# Designing a nanobody against a snake CARD protein

An aspartate on a helix, flanked by a leucine and an arginine, is the landmark of this site on caspase recruitment domain-containing protein 17 isoform X1, from Colubridae. All structures and binding outcomes here are computational predictions, with no assay behind them.

Target: MADKKLGEVRTEFIKRVNKTIIKQLLDELLCVGIMSDEEVEEVNVTDKTQDQARILIDNVRKKGPEASRRFIVFLLDRNAFLAEQLDLQAFTAVMLNLLGSACQKFRKSLT

Starting nanobody: QVQLQESGGGLVQAGGSLRLSCAASGRTFGILIMGWFRQAPGKEREFVAAVFRNSKGTYNADSVKGRFTISRDNAKNTVSLQMNSLKPEDTAVYYCAALDLLYGKRRFYDYWGQGTQVTVSS

Predicted starting complex, target first:
């Protein structure tokens, strides 16, 4: 599951991320409603980049597989270099297959 | 808001090649992922290949790795699937799919084509 995958890559994410990526992730996660303004501010007031990264990835991971999937998709689209460094490619094929099936079923239930 | 139209399906002999295309129309700027799924008779729909909009990263299912190549033209809003070294087990209805990450939404919207039949004969 996506939240388990984030746990597996946590150390490498913290090691490799920069403030620009953190800001982009915060903007996306706030916009889609995964993080609140208060949670984003908690990250923003934290001084060191690696501490910001810890707060961010742990916040998303604790919210479960759907939130974690959004995080991974954003990385794959916005920063292929970081996504490659985290070895997300094989997981992405599995995730996309599950999303295809789940989204079709979910769309029918909503209509 | 997005319509997908597939083309290029048909009958081909084993070992042959076929190129599928999918044109997207409507509000296409937000389409993050385009790709292909397939469904053989009596089987569940399975992922074939996908390509991301900004990174242009591509991902293939293991069953088609090395034989199929996905590509995307953002200016024309099209995705193509070059299928080489086709096998009878590749026989399926192939569906174009687009995944959109809408601002302010917690879930993706899926857009799907109607499917195009690919039949690989011995």
């Amino acid at each position: 599951m996506a939240d388990k995958k984030l746990g597996e890559v946590r150390t490498e994410f913290i090691k490799r991320v920069n403030k620009t990526i953190i800001k982009q992730l915060l903007d996306e996660l706030l916009c889609v409603g995964i993080m609140s303004d208060e949670e984003v501010e908690e990250v923003n007031v934290t001084d060191k980049t690696q501490d910001q990264a810890r707060i961010l990835i742990d916040n998303v991971r604790k919210k479960g597989p759907e939130a974690s999937r959004r995080f991974i998709v954003f990385l794959l689209d916005r920063n292929a270099f970081l996504a490659e460094q985290l070895d997300l490619q094989a997981f992405t094929a599995v995730m996309l297959n599950l999303l295809g099936s789940a989204c079709q079923k979910f769309r029918k239930s909503l209509t | 808001q997005v319509q997908l139209q597939e083309s290029g399906g048909g009958l081909v002999q084993a070992g042959g090649s076929l190129r599928l295309s999918c044109a997207a129309s409507g509000r296409t700027f937000g389409i993050l992922i385009m790709g292909w799924f397939r469904q053989a008779p009596g089987k569940e729909r399975e992922f074939v290949a996908a390509v991301f909009r900004n990174s242009k990263g591509t991902y293939n299912a293991d069953s088609v790795k090395g034989r199929f190549t996905i590509s995307r033209d953002n200016a024309k809003n099209t995705v193509s699937l070059q299928m080489n070294s086709l096998k009878p087990e590749d026989t399926a209805v192939y569906y174009c799919a687009a995944l959109d990450l809408l601002y302010g939404k917690r879930r993706f919207y899926d857009y799907w084509g109607q499917g195009t039949q690919v039949t690989v004969s011995s």

Numbering is sequential along each chain, not by an antibody scheme. Initially, the binder's CDR2 loop hydrogen-bonds to that aspartate, target Asp77. Framework phenylalanines cover target Leu96, and CDR3 reaches target Arg70. Every swap is in the binder, made on the best design so far.

## L32S + D110F

With L32S + D110F, predicted binding is stronger, and both swaps are kept. Binder Asp110 touches only target Cys103, whereas Phe110 also covers target Leu99 and Gly100, a nonpolar stretch that plausibly suits a ring better than a charge. Ser32 gives up most of leucine's contact with target Asp77.

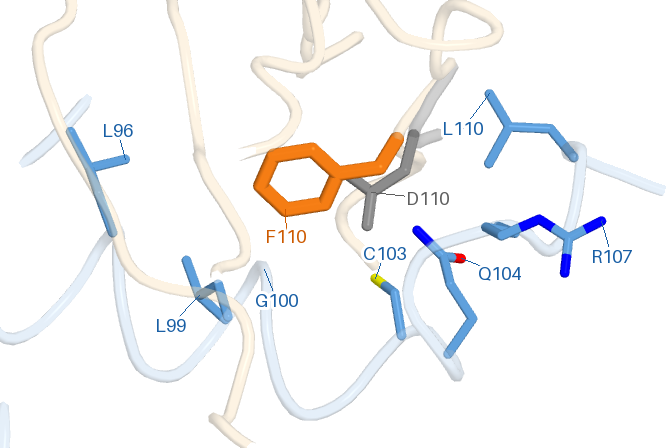
D110F, with the old side chain gray, the new one orange, and target residues including Leu99, Gly100 and Cys103 blue. Here and below, any dashes link polar atoms that lie close in one sampled model; the text counts only contacts that most of the models share.

## S55G + Y109L

S55G + Y109L is inferior by the score. Binder Ser55 hydrogen-bonds to target Leu76 and Asp77; glycine loses those bonds, and the binder shifts. Position 109 has no lasting contact either way, so the missing serine is the likelier cause.

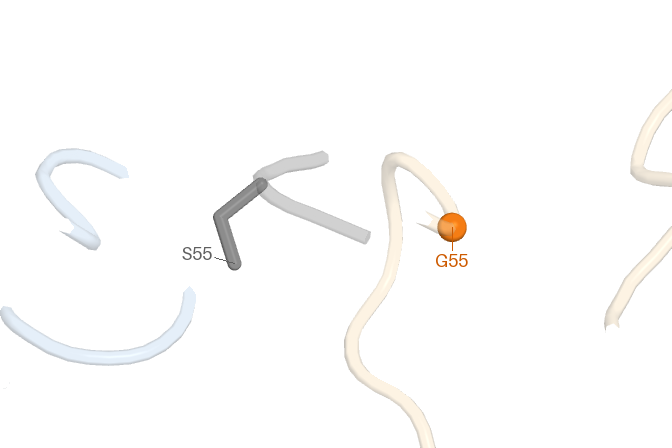
S55G, with the old binder overlaid on the new pose.

## T58S + Y59W

Predicted binding is far weaker with T58S + Y59W. Binder Tyr59 rests against target Leu76, Gln89 and Thr92, while Thr58 only grazes that glutamine. Tryptophan may be too bulky, but the variant cannot be placed reliably.

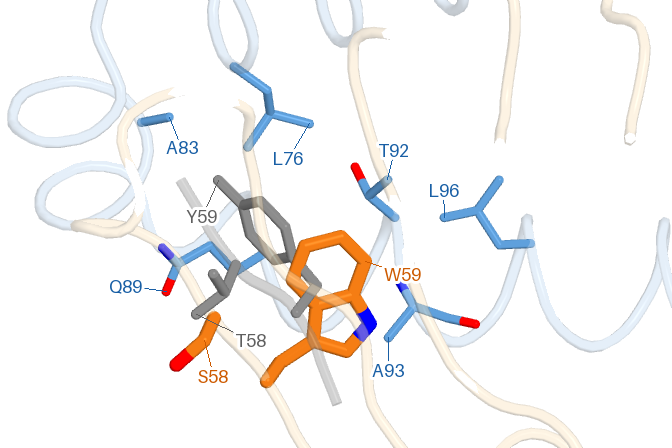
Y59W and T58S near target Leu76, Gln89 and Thr92.

## T58N + L101F

T58N + L101F weakens predicted binding. Binder Leu101 sits against target Val73 and Phe74, its backbone bonded to target Arg70. Phenylalanine trades that packing for target Val32 and Ile34, and both it and binder Lys105 lose their backbone bonds to the arginine. Asn58 makes no stable contact.

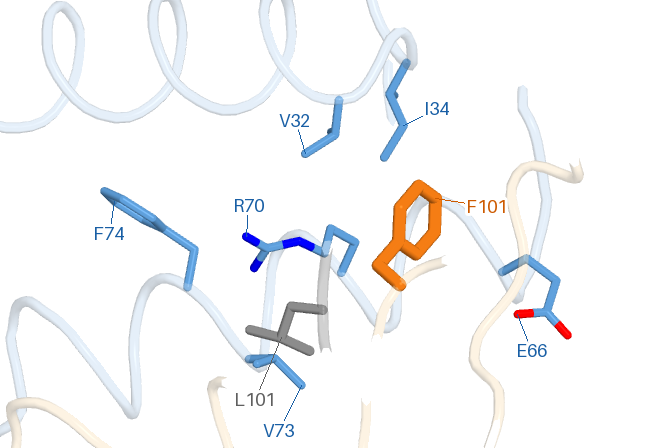
L101F among target Val32, Ile34, Arg70, Val73 and Phe74.

## K105F + Y109T

By the score, K105F + Y109T is far inferior. No dependable pose emerges. Binder Lys105 touches target Val32 and bonds through its backbone to target Arg70, while Tyr109 has no regular partner, so a disturbed CDR3 shape is one possibility.

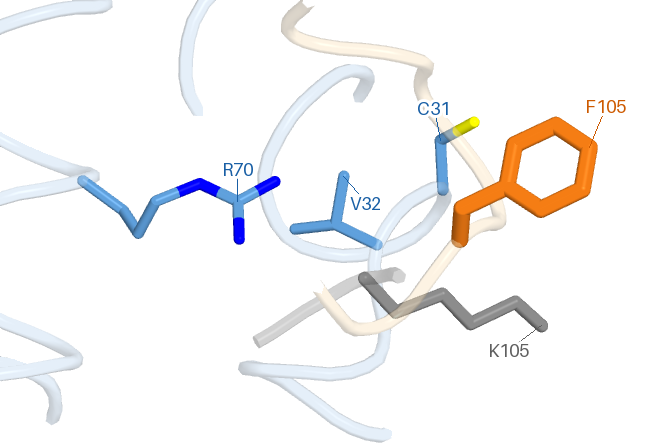
K105F overlaid on the earlier pose, near target Cys31, Val32 and Arg70.

## F52N + Y59L

F52N + Y59L gives weaker predicted binding. Binder Asn52 gains a bond to the backbone of target Leu76 but loses the ring's packing against that residue and target Val73. Leu59 no longer reaches target Thr92. The pose moves and binder Asn54 releases target Asp77, suggesting that the rings help seat CDR2.

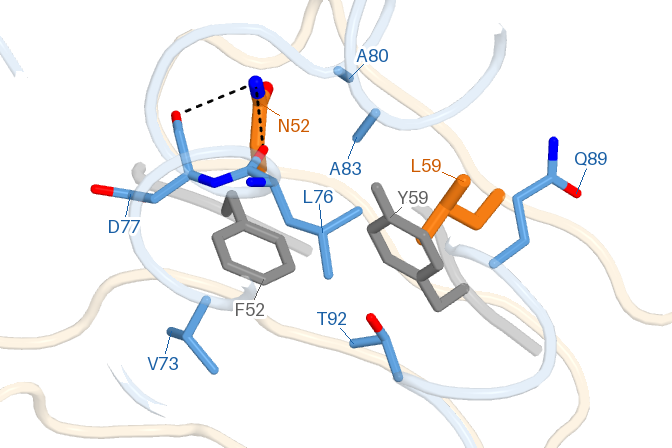
Y59L and F52N beside target Val73, Leu76, Asp77 and Thr92.

## I33V + N54R + R107E + F110L

The design carrying I33V + N54R + R107E + F110L is inferior by the score. Binder Leu110 retains target Cys103 but uncovers target Leu99 and Gly100. Arg54 loses asparagine's side-chain bond to target Asp77 and brings positive charge near target Arg78. Either could matter; positions 33 and 107 make little contact before or after.

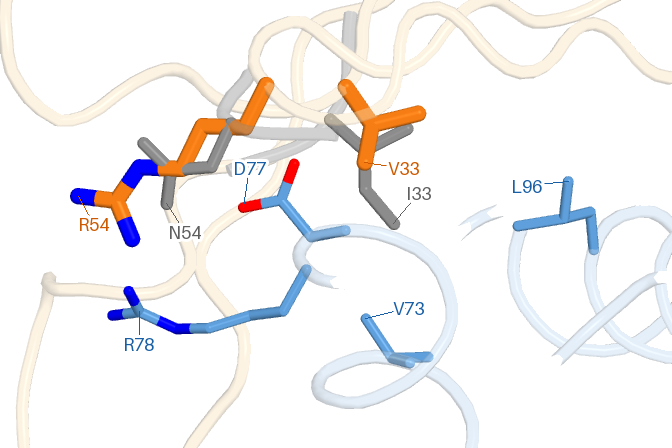
N54R and I33V with target Val73, Asp77, Arg78 and Leu96.

## S32P + F52P

After S32P + F52P, predicted binding is much weaker, with no trustworthy pose. Binder Ser32 is peripheral, but Phe52 covers target Val73, Leu76 and Asp77. Proline removes that aromatic surface and may distort either loop.

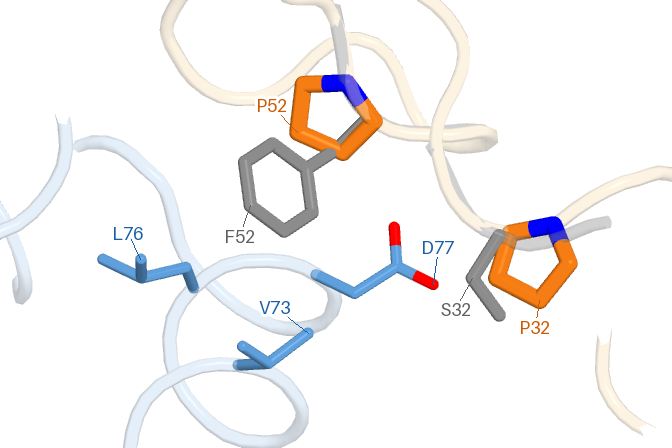
F52P and S32P overlaid on the earlier pose, beside target Val73, Leu76 and Asp77.

## F52W + G57S + L101F + F110L

F52W + G57S + L101F + F110L is far inferior by the score. Binder positions 52 and 101 both contact target Val73, so enlarging both might crowd it, while position 110 loses its ring and 57 gains a side chain. The pose is too uncertain to assign blame.

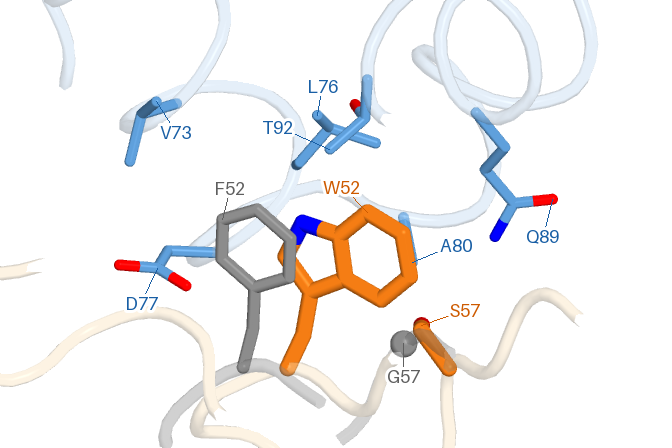
F52W and G57S near target Leu76, Asp77 and Ala80.

## R53L + N54R

R53L + N54R strengthens predicted binding and is carried forward. Binder Leu53 loses a backbone bond to target Asp77, while Arg54 replaces asparagine's hydrogen bonds with a salt bridge to it, despite nearby target Arg78. The earlier Arg54 design lacks this bridge; removing the binder's adjacent positive charge may help it form.

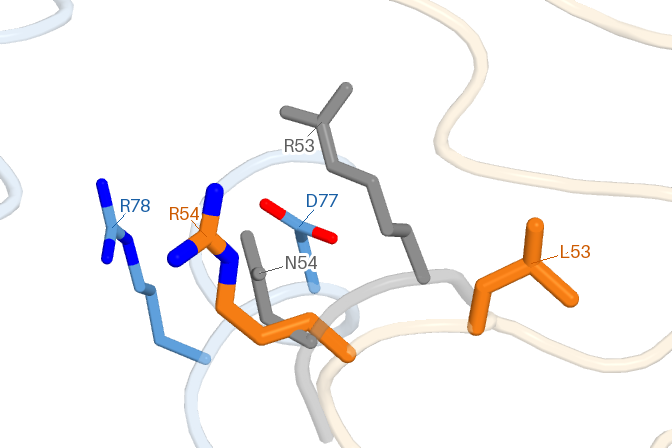
N54R and R53L beside target Asp77 and Arg78.

## L53W + K105S

Predicted binding is weaker with L53W + K105S. Binder Trp53 and Arg54 gain backbone bonds to target Asp77, and Ser105 preserves the one to target Arg70. These contacts do not explain the decline.

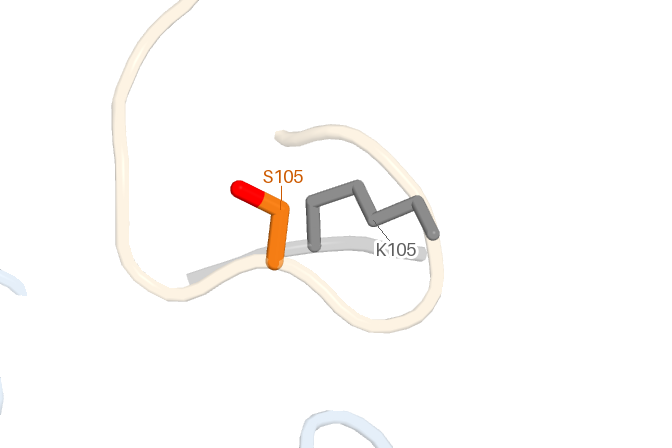
A close-up of K105S.

## G57L + L102G

G57L + L102G comes out inferior by the score. Binder Leu57 only brushes target Leu76 and Ala80, and Gly102 gains a backbone bond to target Arg70. Packing against target Leu76, Ala93 and Leu99 is lost elsewhere, which may outweigh the gains.

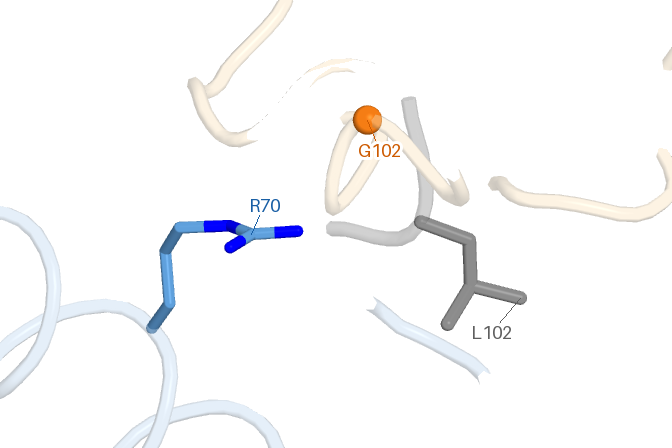
L102G near target Arg70, with the old binder overlaid on the new pose.

## F52Y + L53W + R54H + L101S

F52Y + L53W + R54H + L101S is superior by the score and becomes the best design so far. Binder Tyr52 stays against target Leu76 and adds a hydrogen bond to target Thr92, as its hydroxyl allows. His54 exchanges the salt bridge for hydrogen bonds to target Asp77 and avoids the like-charge pairing with target Arg78. Trp53 adds a backbone bond to the aspartate, while Ser101 largely lets go. The pose also shifts, and no single swap can be credited.

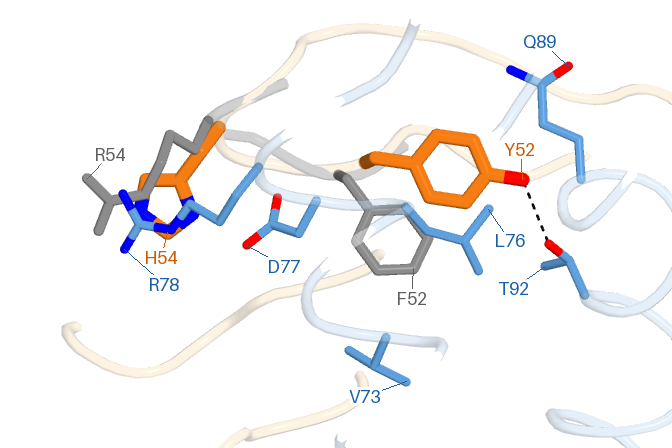
F52Y and R54H with target Leu76, Asp77, Arg78 and Thr92.

## Y52F + H54R

Reverting two swaps with Y52F + H54R makes predicted binding far weaker. The bond to target Thr92 disappears, and the like charge beside target Arg78 returns along with the salt bridge. Binder Tyr52 and His54 therefore matter here, though their shares are unresolved.

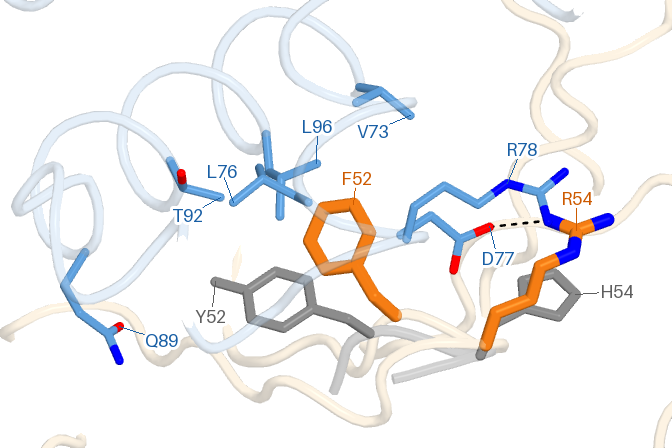
Y52F and H54R near target Asp77, Arg78 and Thr92.

## F29D + G57L

F29D + G57L yields stronger predicted binding, and both swaps stay. Where glycine has no lasting contact, binder Leu57 lies against target Leu76, Ala80 and Glu84. Its fuller contact than in the earlier G57L design may reflect the remodelled CDR2. Position 29 remains off the interface, though an indirect effect is possible.

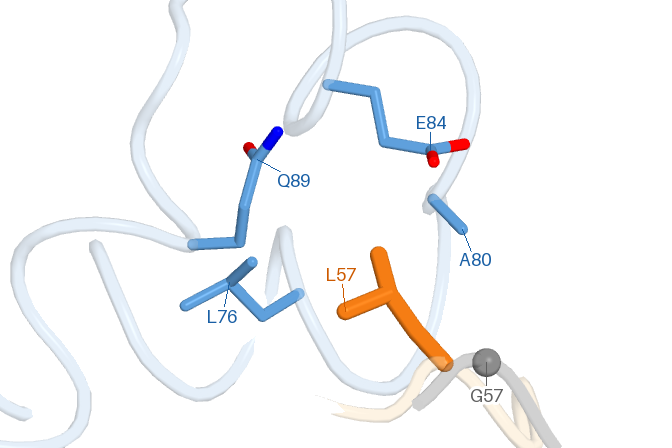
G57L beside target Leu76, Ala80 and Glu84.

## H54R + Y59V

With H54R + Y59V, the design is inferior by the score. Binder Arg54 again bridges to target Asp77 while placing positive charge by target Arg78. Val59 touches target Ala93 instead of Ala90 and offers less surface than tyrosine. Either swap could be responsible.

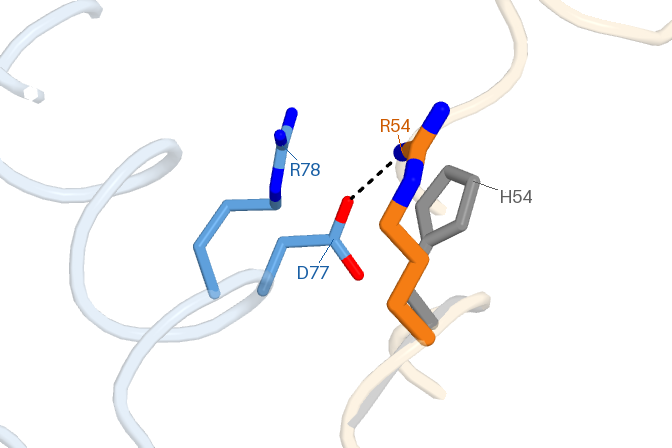
H54R beside target Asp77 and Arg78.

## S32T + A50P + Y52P + L57I

S32T + A50P + Y52P + L57I leaves predicted binding much weaker and the pose unresolved. Binder Tyr52 loses the ring and hydroxyl that engage target Leu76 and Thr92, and two prolines may deform CDR2. Any effect of the milder swaps is hidden.

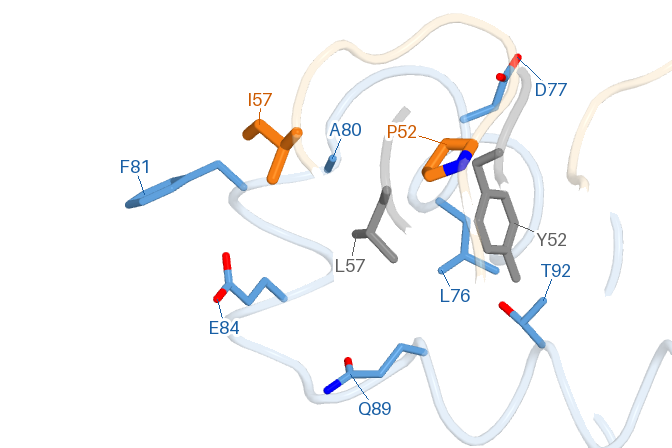
Y52P and L57I near target Leu76, Asp77, Ala80 and Thr92.

## What this target wants

The best design overall is the one produced by F29D + G57L, with far stronger predicted binding than the start. In full, it carries F29D + L32S + F52Y + R53W + N54H + G57L + L101S + D110F.

Final nanobody: QVQLQESGGGLVQAGGSLRLSCAASGRTDGISIMGWFRQAPGKEREFVAAVYWHSKLTYNADSVKGRFTISRDNAKNTVSLQMNSLKPEDTAVYYCAALDSLYGKRRFYFYWGQGTQVTVSS

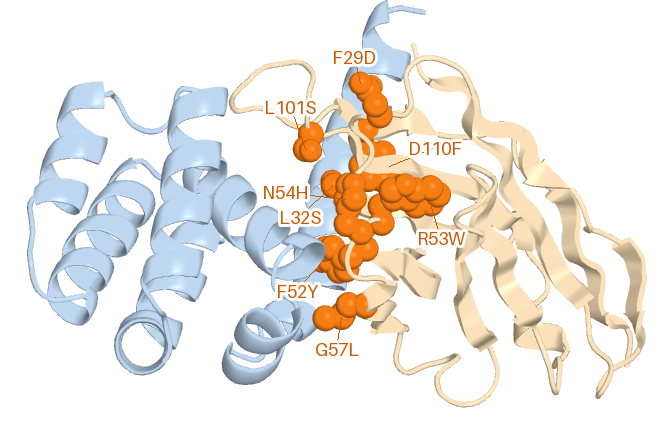
The final complex, with the target pale blue, the binder pale orange, and side chains that differ from the start as orange spheres.

Because swaps come in groups, preferences at single positions are inferences. The predictions favor a CDR2 that surrounds target Asp77 with hydrogen bonds, using the backbone at binder positions 53 to 55, histidine at 54 and serine at 55. Along the target patch from Leu76 to Thr92, they favor binder tyrosines at 52 and 59 and, in that setting, leucine at 57.

On the neighboring target helix, they favor aromatic cover: binder Phe110 over target Leu99 and Gly100, alongside the unchanged framework Phe37 and Phe47 over target Leu96. CDR3 retains backbone bonds to target Arg70.

The predictions disfavor CDR2 prolines, glycine at 55, and either tryptophan or the smaller side chains tried at 52 and 59. Arginine at 54 depends on context, and both designs that restore it in place of histidine fare worse.